Designing a nanobody against an integration host factor-like protein

Our target is the integration host factor-like helix-two turn-helix domain-containing protein from Candidatus Hakubella thermalkaliphila.

Here is its sequence: MKVPQLSAEQRKMGICKAVRLRRERAAIKQKLRMGKLSLEQVISMDNEAVSKIKVIEILESLPKIGKLSARHIMEELEISPDRRIRGLGSRQREALLDYLDTRTRRSSSKKKRMKHGR

And here is the starting nanobody, numbered sequentially rather than by an antibody scheme: QVQLVESGGGLVQPGGRLRLSCAASGFTSSIHIMQWYRQSPGTERELVAAILTFVGKTDYGDSVKGRFTISRDNAKTTVYLEMNSLKPEDTATYYCSATANRKEYWGRGTQVTVSS

Computed backbone of the complex, before any changes:
Amino acid sequence: MKVPQLSAEQRKMGICKAVRLRRERAAIKQKLRMGKLSLEQVISMDNEAVSKIKVIEILESLPKIGKLSARHIMEELEISPDRRIRGLGSRQREALLDYLDTRTRRSSSKKKRMKHGR
Amino acid sequence: QVQLVESGGGLVQPGGRLRLSCAASGFTSSIHIMQWYRQSPGTERELVAAILTFVGKTDYGDSVKGRFTISRDNAKTTVYLEMNSLKPEDTATYYCSATANRKEYWGRGTQVTVSS
């Protein structure tokens, strides 16, 4: 029994979809680097492009988070380095968001040392 | 009503020990991070210790590493700070902090004084 083959049109549509998704993922990462998207916004997206991005890649795309910091965050929260956005459970999502929120406040507090209105 | 309540502060001699407690109540969201900060007059508030409540990972400020230990109870609603080998420079108000649902909560603080 033969498996039906995809038509030329079906193959072309599949390639176009793959190219579109790769472009969309790259755009999302760029917006994260520029600070135009937050982590909370990205993990709340209901979209196919986002769902397959590795969590560590999203973290590495955030401002002020490099590869070593992203790896450290994943280790602290005991999230597998291969974990994709679609694979984050609700508890892990909340823990990640709260962890980064705390980390941001600690950084902001250190930089407020020169603030006079306190 | 959400509340963080510190206890266990007091006056102790150099080389002594104290155990601080921070009890959390009234939270409707899970608490993922609990922390101890301290502040002395004329200084900025500094991180002393932190714990990720469900995984149990801990972190410490450089000045207290090896002397202080943060821990939690089984219910994950109370954290402790065991302070050993206390020094006069550990004198400060110690504050408990928690993050839940992207909001930061603070206790009133408890005074620790290390003096001869």

Every structure you will meet is computed rather than measured, so take each effect on binding as a prediction.

1. We begin with p.Leu52Lys, in the nanobody's second binding loop, CDR2, where the leucine rests against the target's Glu76 and Tyr99. This candidate is predicted to bind far worse than the starting design, which remains the template, our best design so far. The model finds no reliable placement for it. A lysine near a glutamate may look attractive, but the likely cost is putting a charge where a nonpolar side chain was packed.

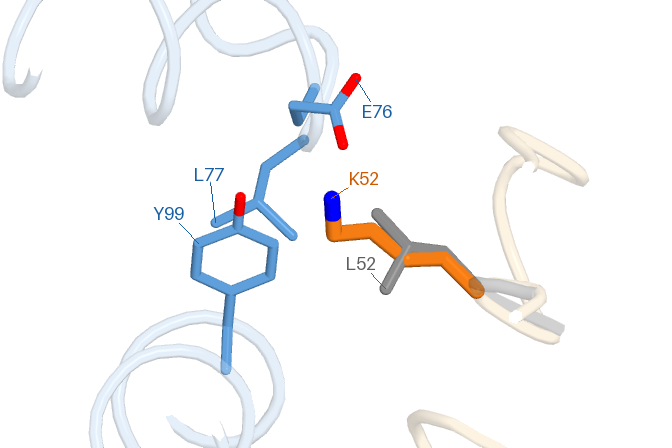
The p.Leu52Lys variant is laid onto the template's pose, with the old side chain gray, the new one orange, and target Glu76, Leu77 and Tyr99 blue. Here and below, any dashes link polar atoms that lie close in one sampled model; the text counts only contacts that most of the models share.

2. Now take p.Asn101Arg, in CDR3. The asparagine forms a backbone hydrogen bond with the target's Asp98. The mutation is predicted to be neutral, so we keep the template. Arginine preserves that bond, and the neighboring binder residue Arg102 gains a salt bridge to target Asp101, with no clear benefit. A contact made through the backbone presumably cares little which side chain is attached.

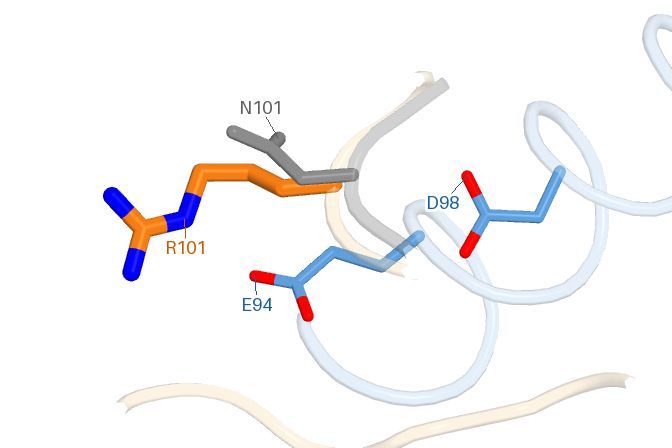
Here is p.Asn101Arg beside target Glu94 and Asp98.

3. In CDR1, p.His32Ile replaces a histidine that lies against target Glu94 and Ala95 and hydrogen-bonds to Asp98. By the model, this candidate is much less likely to bind, and we leave it behind. There is no trustworthy complex to inspect. Isoleucine has no polar side-chain atoms, so a reasonable inference is that this acidic stretch of helix needs the hydrogen bond, the flat ring, or both.

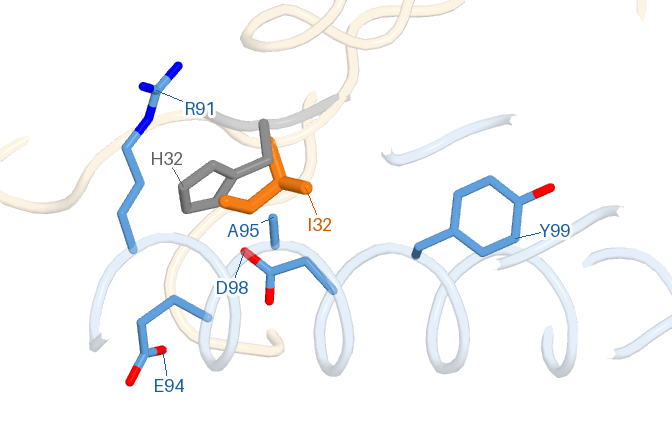
The p.His32Ile variant is overlaid on the template's pose, near target Arg91, Glu94, Ala95, Asp98 and Tyr99.

4. With p.Lys103Arg we return to CDR3, at a lysine that only grazes the target's Arg105. The candidate is predicted to bind about as well as the template, which stays in place. Arginine makes the same glancing contact. Exchanging one positive side chain for another at the fringe of the interface probably changes little that the target can feel.

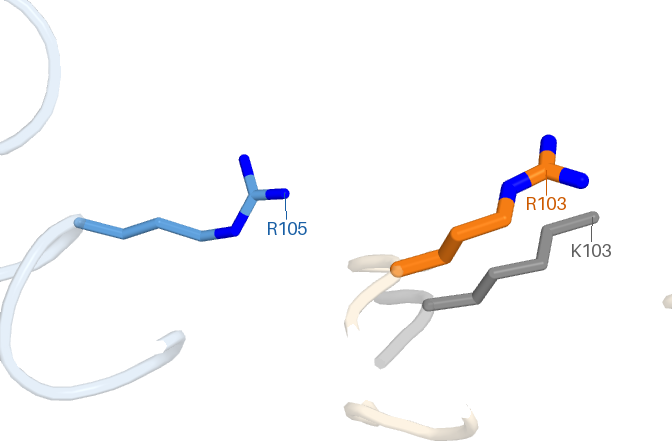
This view shows p.Lys103Arg with target Arg105.

5. What about p.Ile33Thr? This CDR1 isoleucine nestles against Asp98, Tyr99 and Thr102 on a target helix. The mutation is predicted to be strongly deleterious and is dropped, with the model unable to settle on a bound arrangement. Threonine keeps the branched shape but is smaller and more polar, so it likely gives up nonpolar packing that this patch depends on.

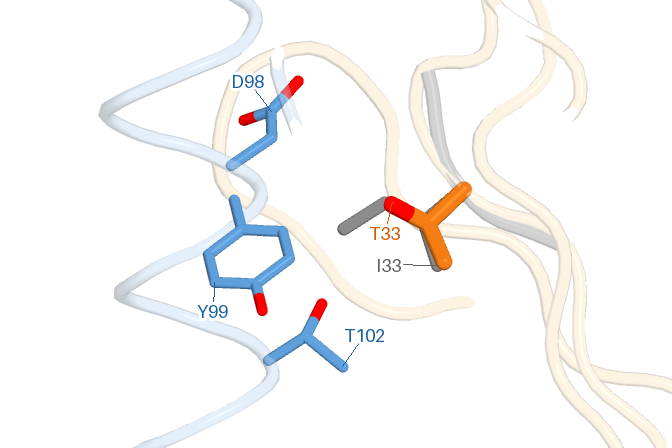
The p.Ile33Thr variant is placed on the template's pose, alongside target Asp98, Tyr99 and Thr102.

6. Next comes p.Leu52Val, at the CDR2 leucine that touches target Glu76 and Tyr99. Predicted binding is essentially unchanged, and the template keeps its leucine. Valine still meets the target's Tyr99, while trading Glu76 for Leu77. Set beside the lysine result, this suggests that a compact hydrocarbon side chain matters more here than the exact outline of leucine.

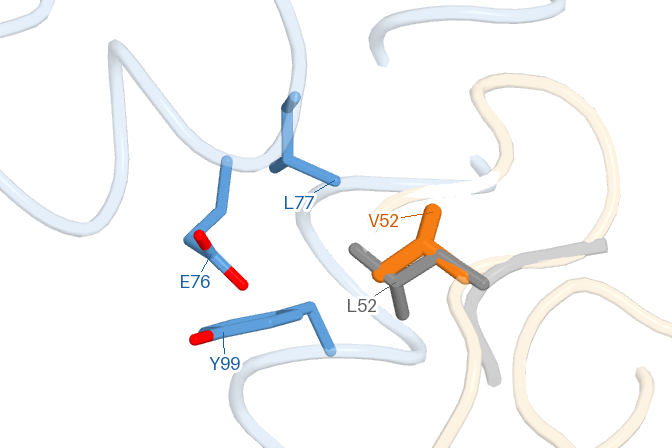
Target Glu76, Leu77 and Tyr99 appear with p.Leu52Val.

7. In CDR3, p.Thr99Tyr changes a threonine that sits against target Asp98 and hydrogen-bonds to target Thr102. This candidate is predicted to bind worse, so it goes no further. Its placement is too uncertain for us to read new contacts. One plausible explanation is that a large aromatic ring cannot fit where a short side chain lies so close to the helix.

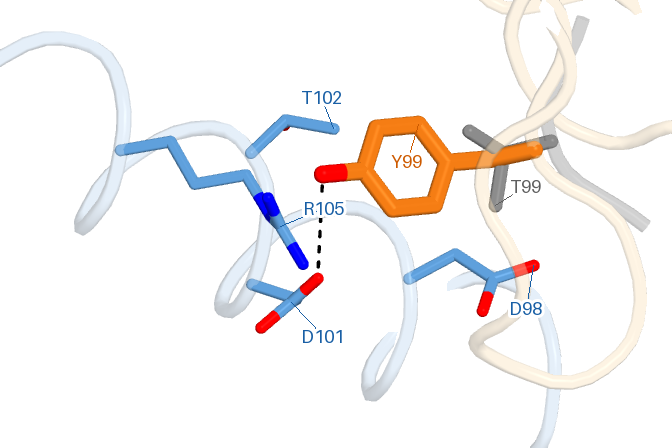
Here p.Thr99Tyr is drawn with target Asp98, Asp101, Thr102 and Arg105.

8. Consider p.Val55Thr, in CDR2, where the valine touches Glu78 in a loop of the target. The mutation is predicted to be beneficial, and this candidate becomes the template. Threonine contacts target Leu77 as well as Glu78. Elsewhere, binder His32 gains packing against target Asp98, binder Thr99 a hydrogen bond to target Arg105, and binder Arg102 a salt bridge to target Asp101, while binder Phe54 loses touch with target Arg91. A hydroxyl probably suits this acidic neighborhood better than a methyl group does, although those wider adjustments may also contribute.

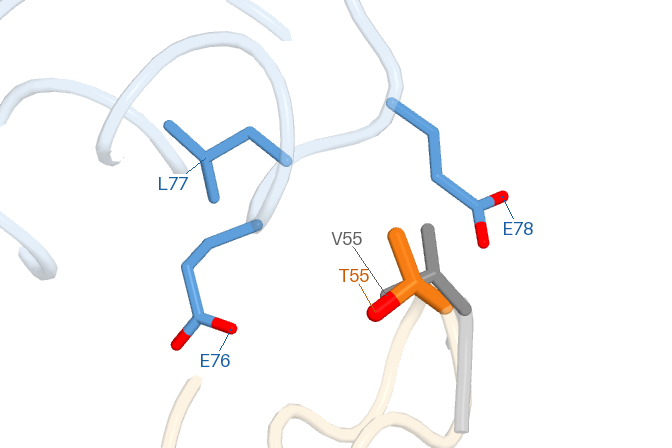
We see p.Val55Thr next to target Glu76, Leu77 and Glu78.

9. On the new template, p.Ile33Met alters the CDR1 isoleucine, which now contacts target Tyr99 and Thr102. The model makes this candidate far less likely to bind, and isoleucine stays. No dependable binding geometry emerges. Methionine is also nonpolar, so hydrophobicity alone seems insufficient; its longer, more flexible chain may fail to reproduce the compact fit of isoleucine.

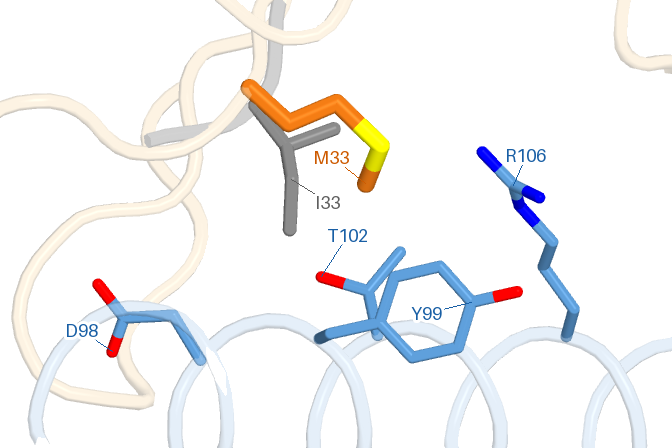
The p.Ile33Met variant is superimposed on the template's pose, with target Asp98, Tyr99, Thr102 and Arg106.

10. Back in CDR2, p.Leu52Asn swaps out the leucine lying against target Glu76 and Tyr99. Binding is predicted to be far worse, so we discard the mutation. The model cannot position this nanobody with any assurance. Asparagine is close to leucine in size and shape, which points to its polar amide as the likely problem beside the target's tyrosine ring.

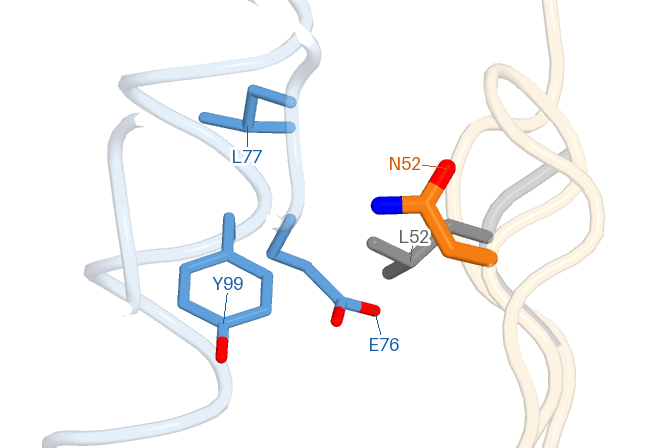
This close-up shows p.Leu52Asn with target Glu76, Leu77 and Tyr99.

11. Now we have p.Thr99Leu. In the current template, this CDR3 threonine touches the target's Asp98 and hydrogen-bonds to its Thr102 and Arg105. The change is predicted to be highly deleterious and is not kept. Without a credible complex, we have to reason from chemistry. Leucine both removes the hydroxyl and reaches farther out, so crowding is a possibility, but this candidate alone cannot separate the two effects.

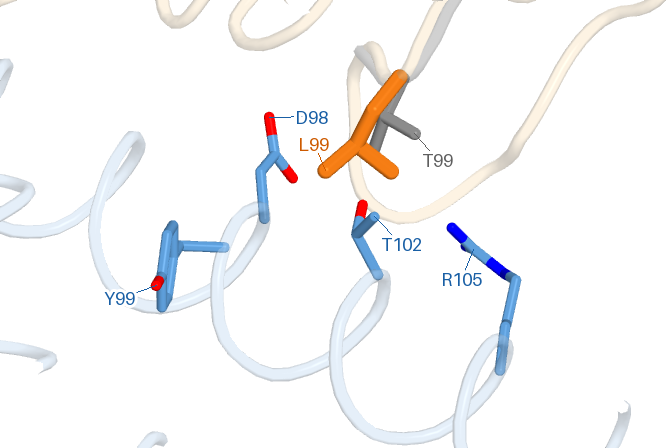
The p.Thr99Leu variant is laid over the template's pose, by target Asp98, Tyr99, Thr102 and Arg105.

12. With p.Ile33Phe, an aromatic ring takes the place of the CDR1 isoleucine that meets target Tyr99 and Thr102. This candidate is predicted to bind much worse, leaving the template as it is. Where it would sit on the target is unresolved. The ring is probably too bulky, and with threonine and methionine also disfavored, the site appears selective for both the shape and the nonpolar character of isoleucine.

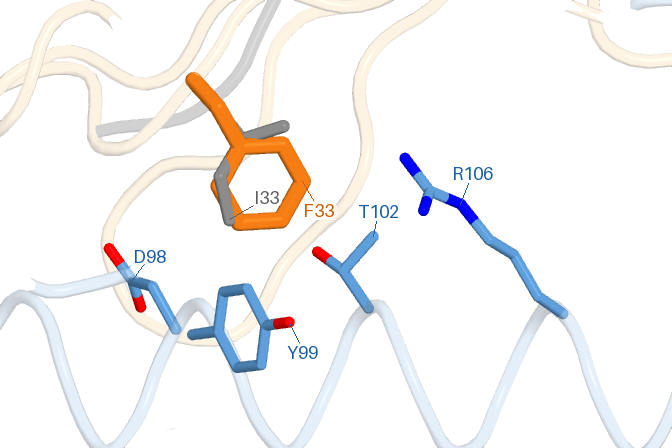
Target Asp98, Tyr99, Thr102 and Arg106 are shown with the p.Ile33Phe variant set onto the template's pose.

13. The mutation p.Thr99Gln puts an amide at the CDR3 position where threonine contacts target Asp98 and hydrogen-bonds to target Thr102 and Arg105. By the model, the candidate is far less likely to bind, and we set it aside. It yields no convincing bound structure. Glutamine can form hydrogen bonds, so that ability is apparently not enough. Like tyrosine and leucine, it is longer than threonine, which suggests that space is the constraint.

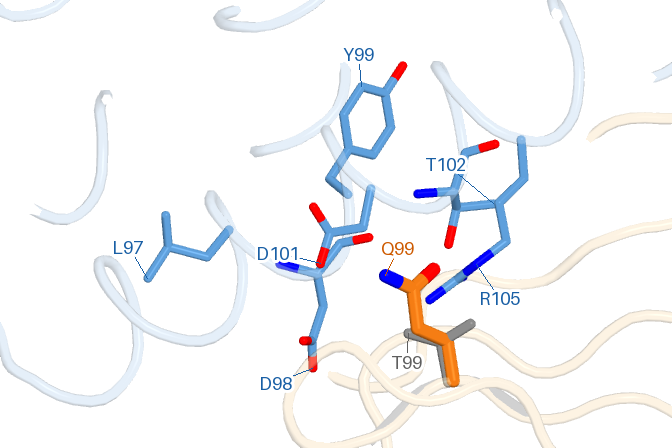
The p.Thr99Gln variant is overlaid on the template's pose, among target Leu97, Asp98, Tyr99, Asp101, Thr102 and Arg105.

14. Turn to p.Thr55Ile, at the CDR2 threonine that lies against target Leu77 and Glu78. The mutation is predicted to be deleterious, so threonine is retained. Isoleucine touches the same residues. Nearby, binder Lys57 gains a hydrogen bond to the backbone of target Glu75 and a salt bridge with target Glu76, while binder Leu52 loses its contact with Glu76. These contacts do not readily explain the decline. Since valine and isoleucine both trail threonine, a small polar group may simply suit this acidic spot better.

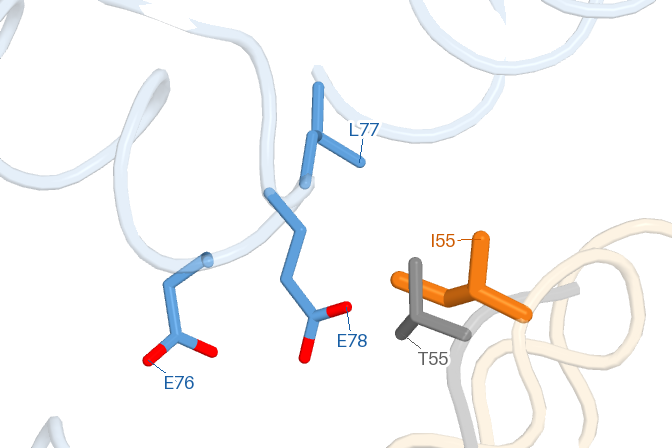
Here is p.Thr55Ile with target Glu76, Leu77 and Glu78.

15. In p.Thr99Val, a methyl group replaces the hydroxyl of the CDR3 threonine, the residue that rests on target Asp98 and hydrogen-bonds to target Thr102 and Arg105. This candidate is predicted to bind far better, and it becomes the template. Valine keeps the Asp98 contact but gives up the hydrogen bonds, and binder Ile33 no longer touches target Tyr99, so the contacts alone do not account for the gain. Unlike tyrosine, leucine and glutamine, valine preserves threonine's size and its branch at the beta carbon. Perhaps it fills the same small space without the cost of stripping water from a hydroxyl.

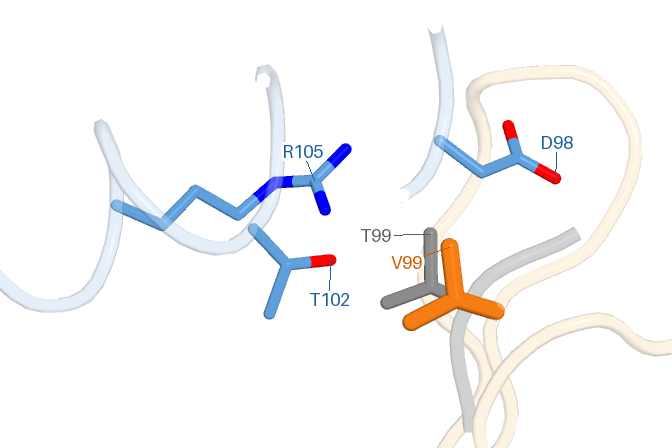
This view places p.Thr99Val beside target Asp98, Thr102 and Arg105.

16. From that template, p.Leu52Phe changes the CDR2 leucine, still in contact with target Glu76 and Tyr99. The mutation is predicted to be severely deleterious, and leucine stays. The model offers no firm picture of the complex. Phenylalanine is nonpolar, but its broad, rigid ring likely overfills a site that accepts leucine or valine.

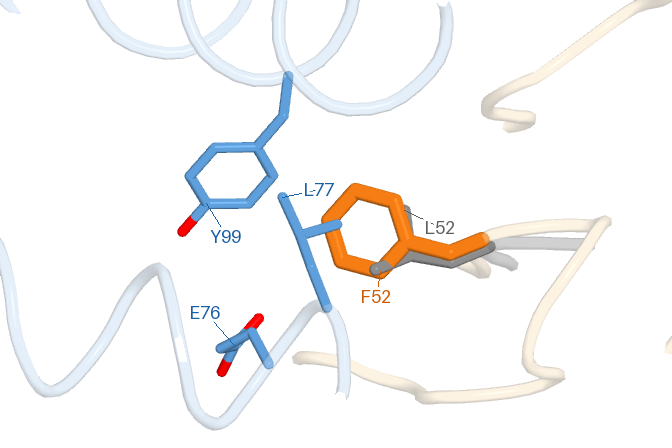
The p.Leu52Phe variant is placed on the template's pose, with target Glu76, Leu77 and Tyr99.

17. Also in CDR2, p.Phe54Asn replaces a phenylalanine that now leans on the target's Leu77. This candidate is predicted to bind far worse and is not carried forward. The nanobody shifts on the target, and the asparagine finds no consistent partner there. We can infer that the ring supplies a hydrophobic contact that helps hold the loop in position, which a small amide cannot replace.

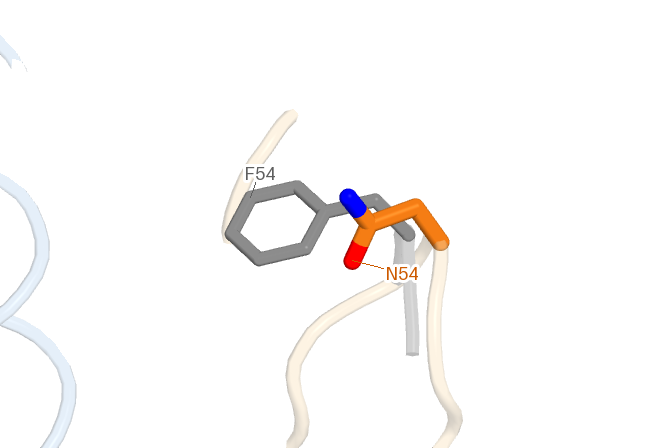
For p.Phe54Asn, the template is laid onto the new pose, with no target residue near enough to be drawn.

The best design overall is therefore candidate 15, which carries p.Val55Thr+p.Thr99Val. It is predicted to bind far better than the starting nanobody, and the model is confident about its interface.

Here is its sequence: QVQLVESGGGLVQPGGRLRLSCAASGFTSSIHIMQWYRQSPGTERELVAAILTFTGKTDYGDSVKGRFTISRDNAKTTVYLEMNSLKPEDTATYYCSAVANRKEYWGRGTQVTVSS

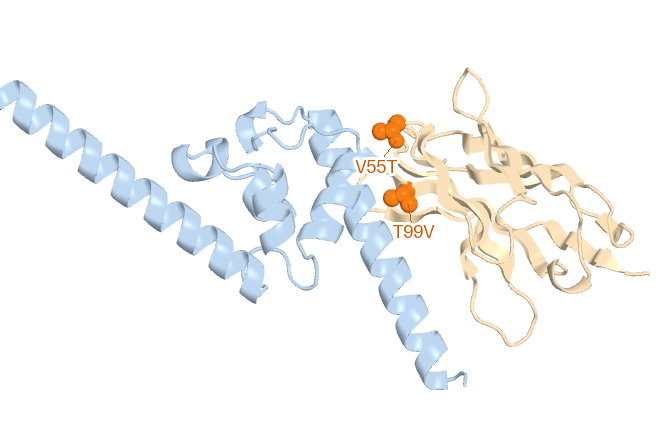
The whole final complex has the target in pale blue and the binder in pale orange, with the side chains from p.Val55Thr+p.Thr99Val as orange spheres.

So what does this target want from a binder? Along the helical stretch from target Glu94 to Arg106, the predictions favor closely fitted side chains. At binder position 99, that means a small, beta-branched, nonpolar valine against target Asp98. At position 33 it means isoleucine against target Thr102, and at position 32, a histidine that packs against the helix and hydrogen-bonds to target Asp98.

Around target Glu76 to Glu78, the predictions favor a compact aliphatic residue, leucine or valine, at binder position 52, where it also reaches target Tyr99. They favor phenylalanine at 54, against target Leu77, and a small polar threonine at 55, which in the final model hydrogen-bonds to the backbone of target Glu76.

Other contacts complete the modelled interface, though no mutation tests them directly. Binder Arg102 forms salt bridges with target Glu40 and Asp101, binder Gln35 and Leu47 meet target Arg106, binder Lys57 lies against target Glu76 and Glu78, and binder Glu104 touches target Arg105. Binder positions 101 and 103 accept arginine without predicted gain.

The predictions argue against longer side chains at binder position 99, charged, polar or aromatic ones at 52, and a purely nonpolar one at 55. They also argue against reshaping the binder's Ile33 or giving up its rings at 32 and 54. Although this target surface is rich in charges, the model favors getting size and shape to fit first, and then tuning polarity one position at a time.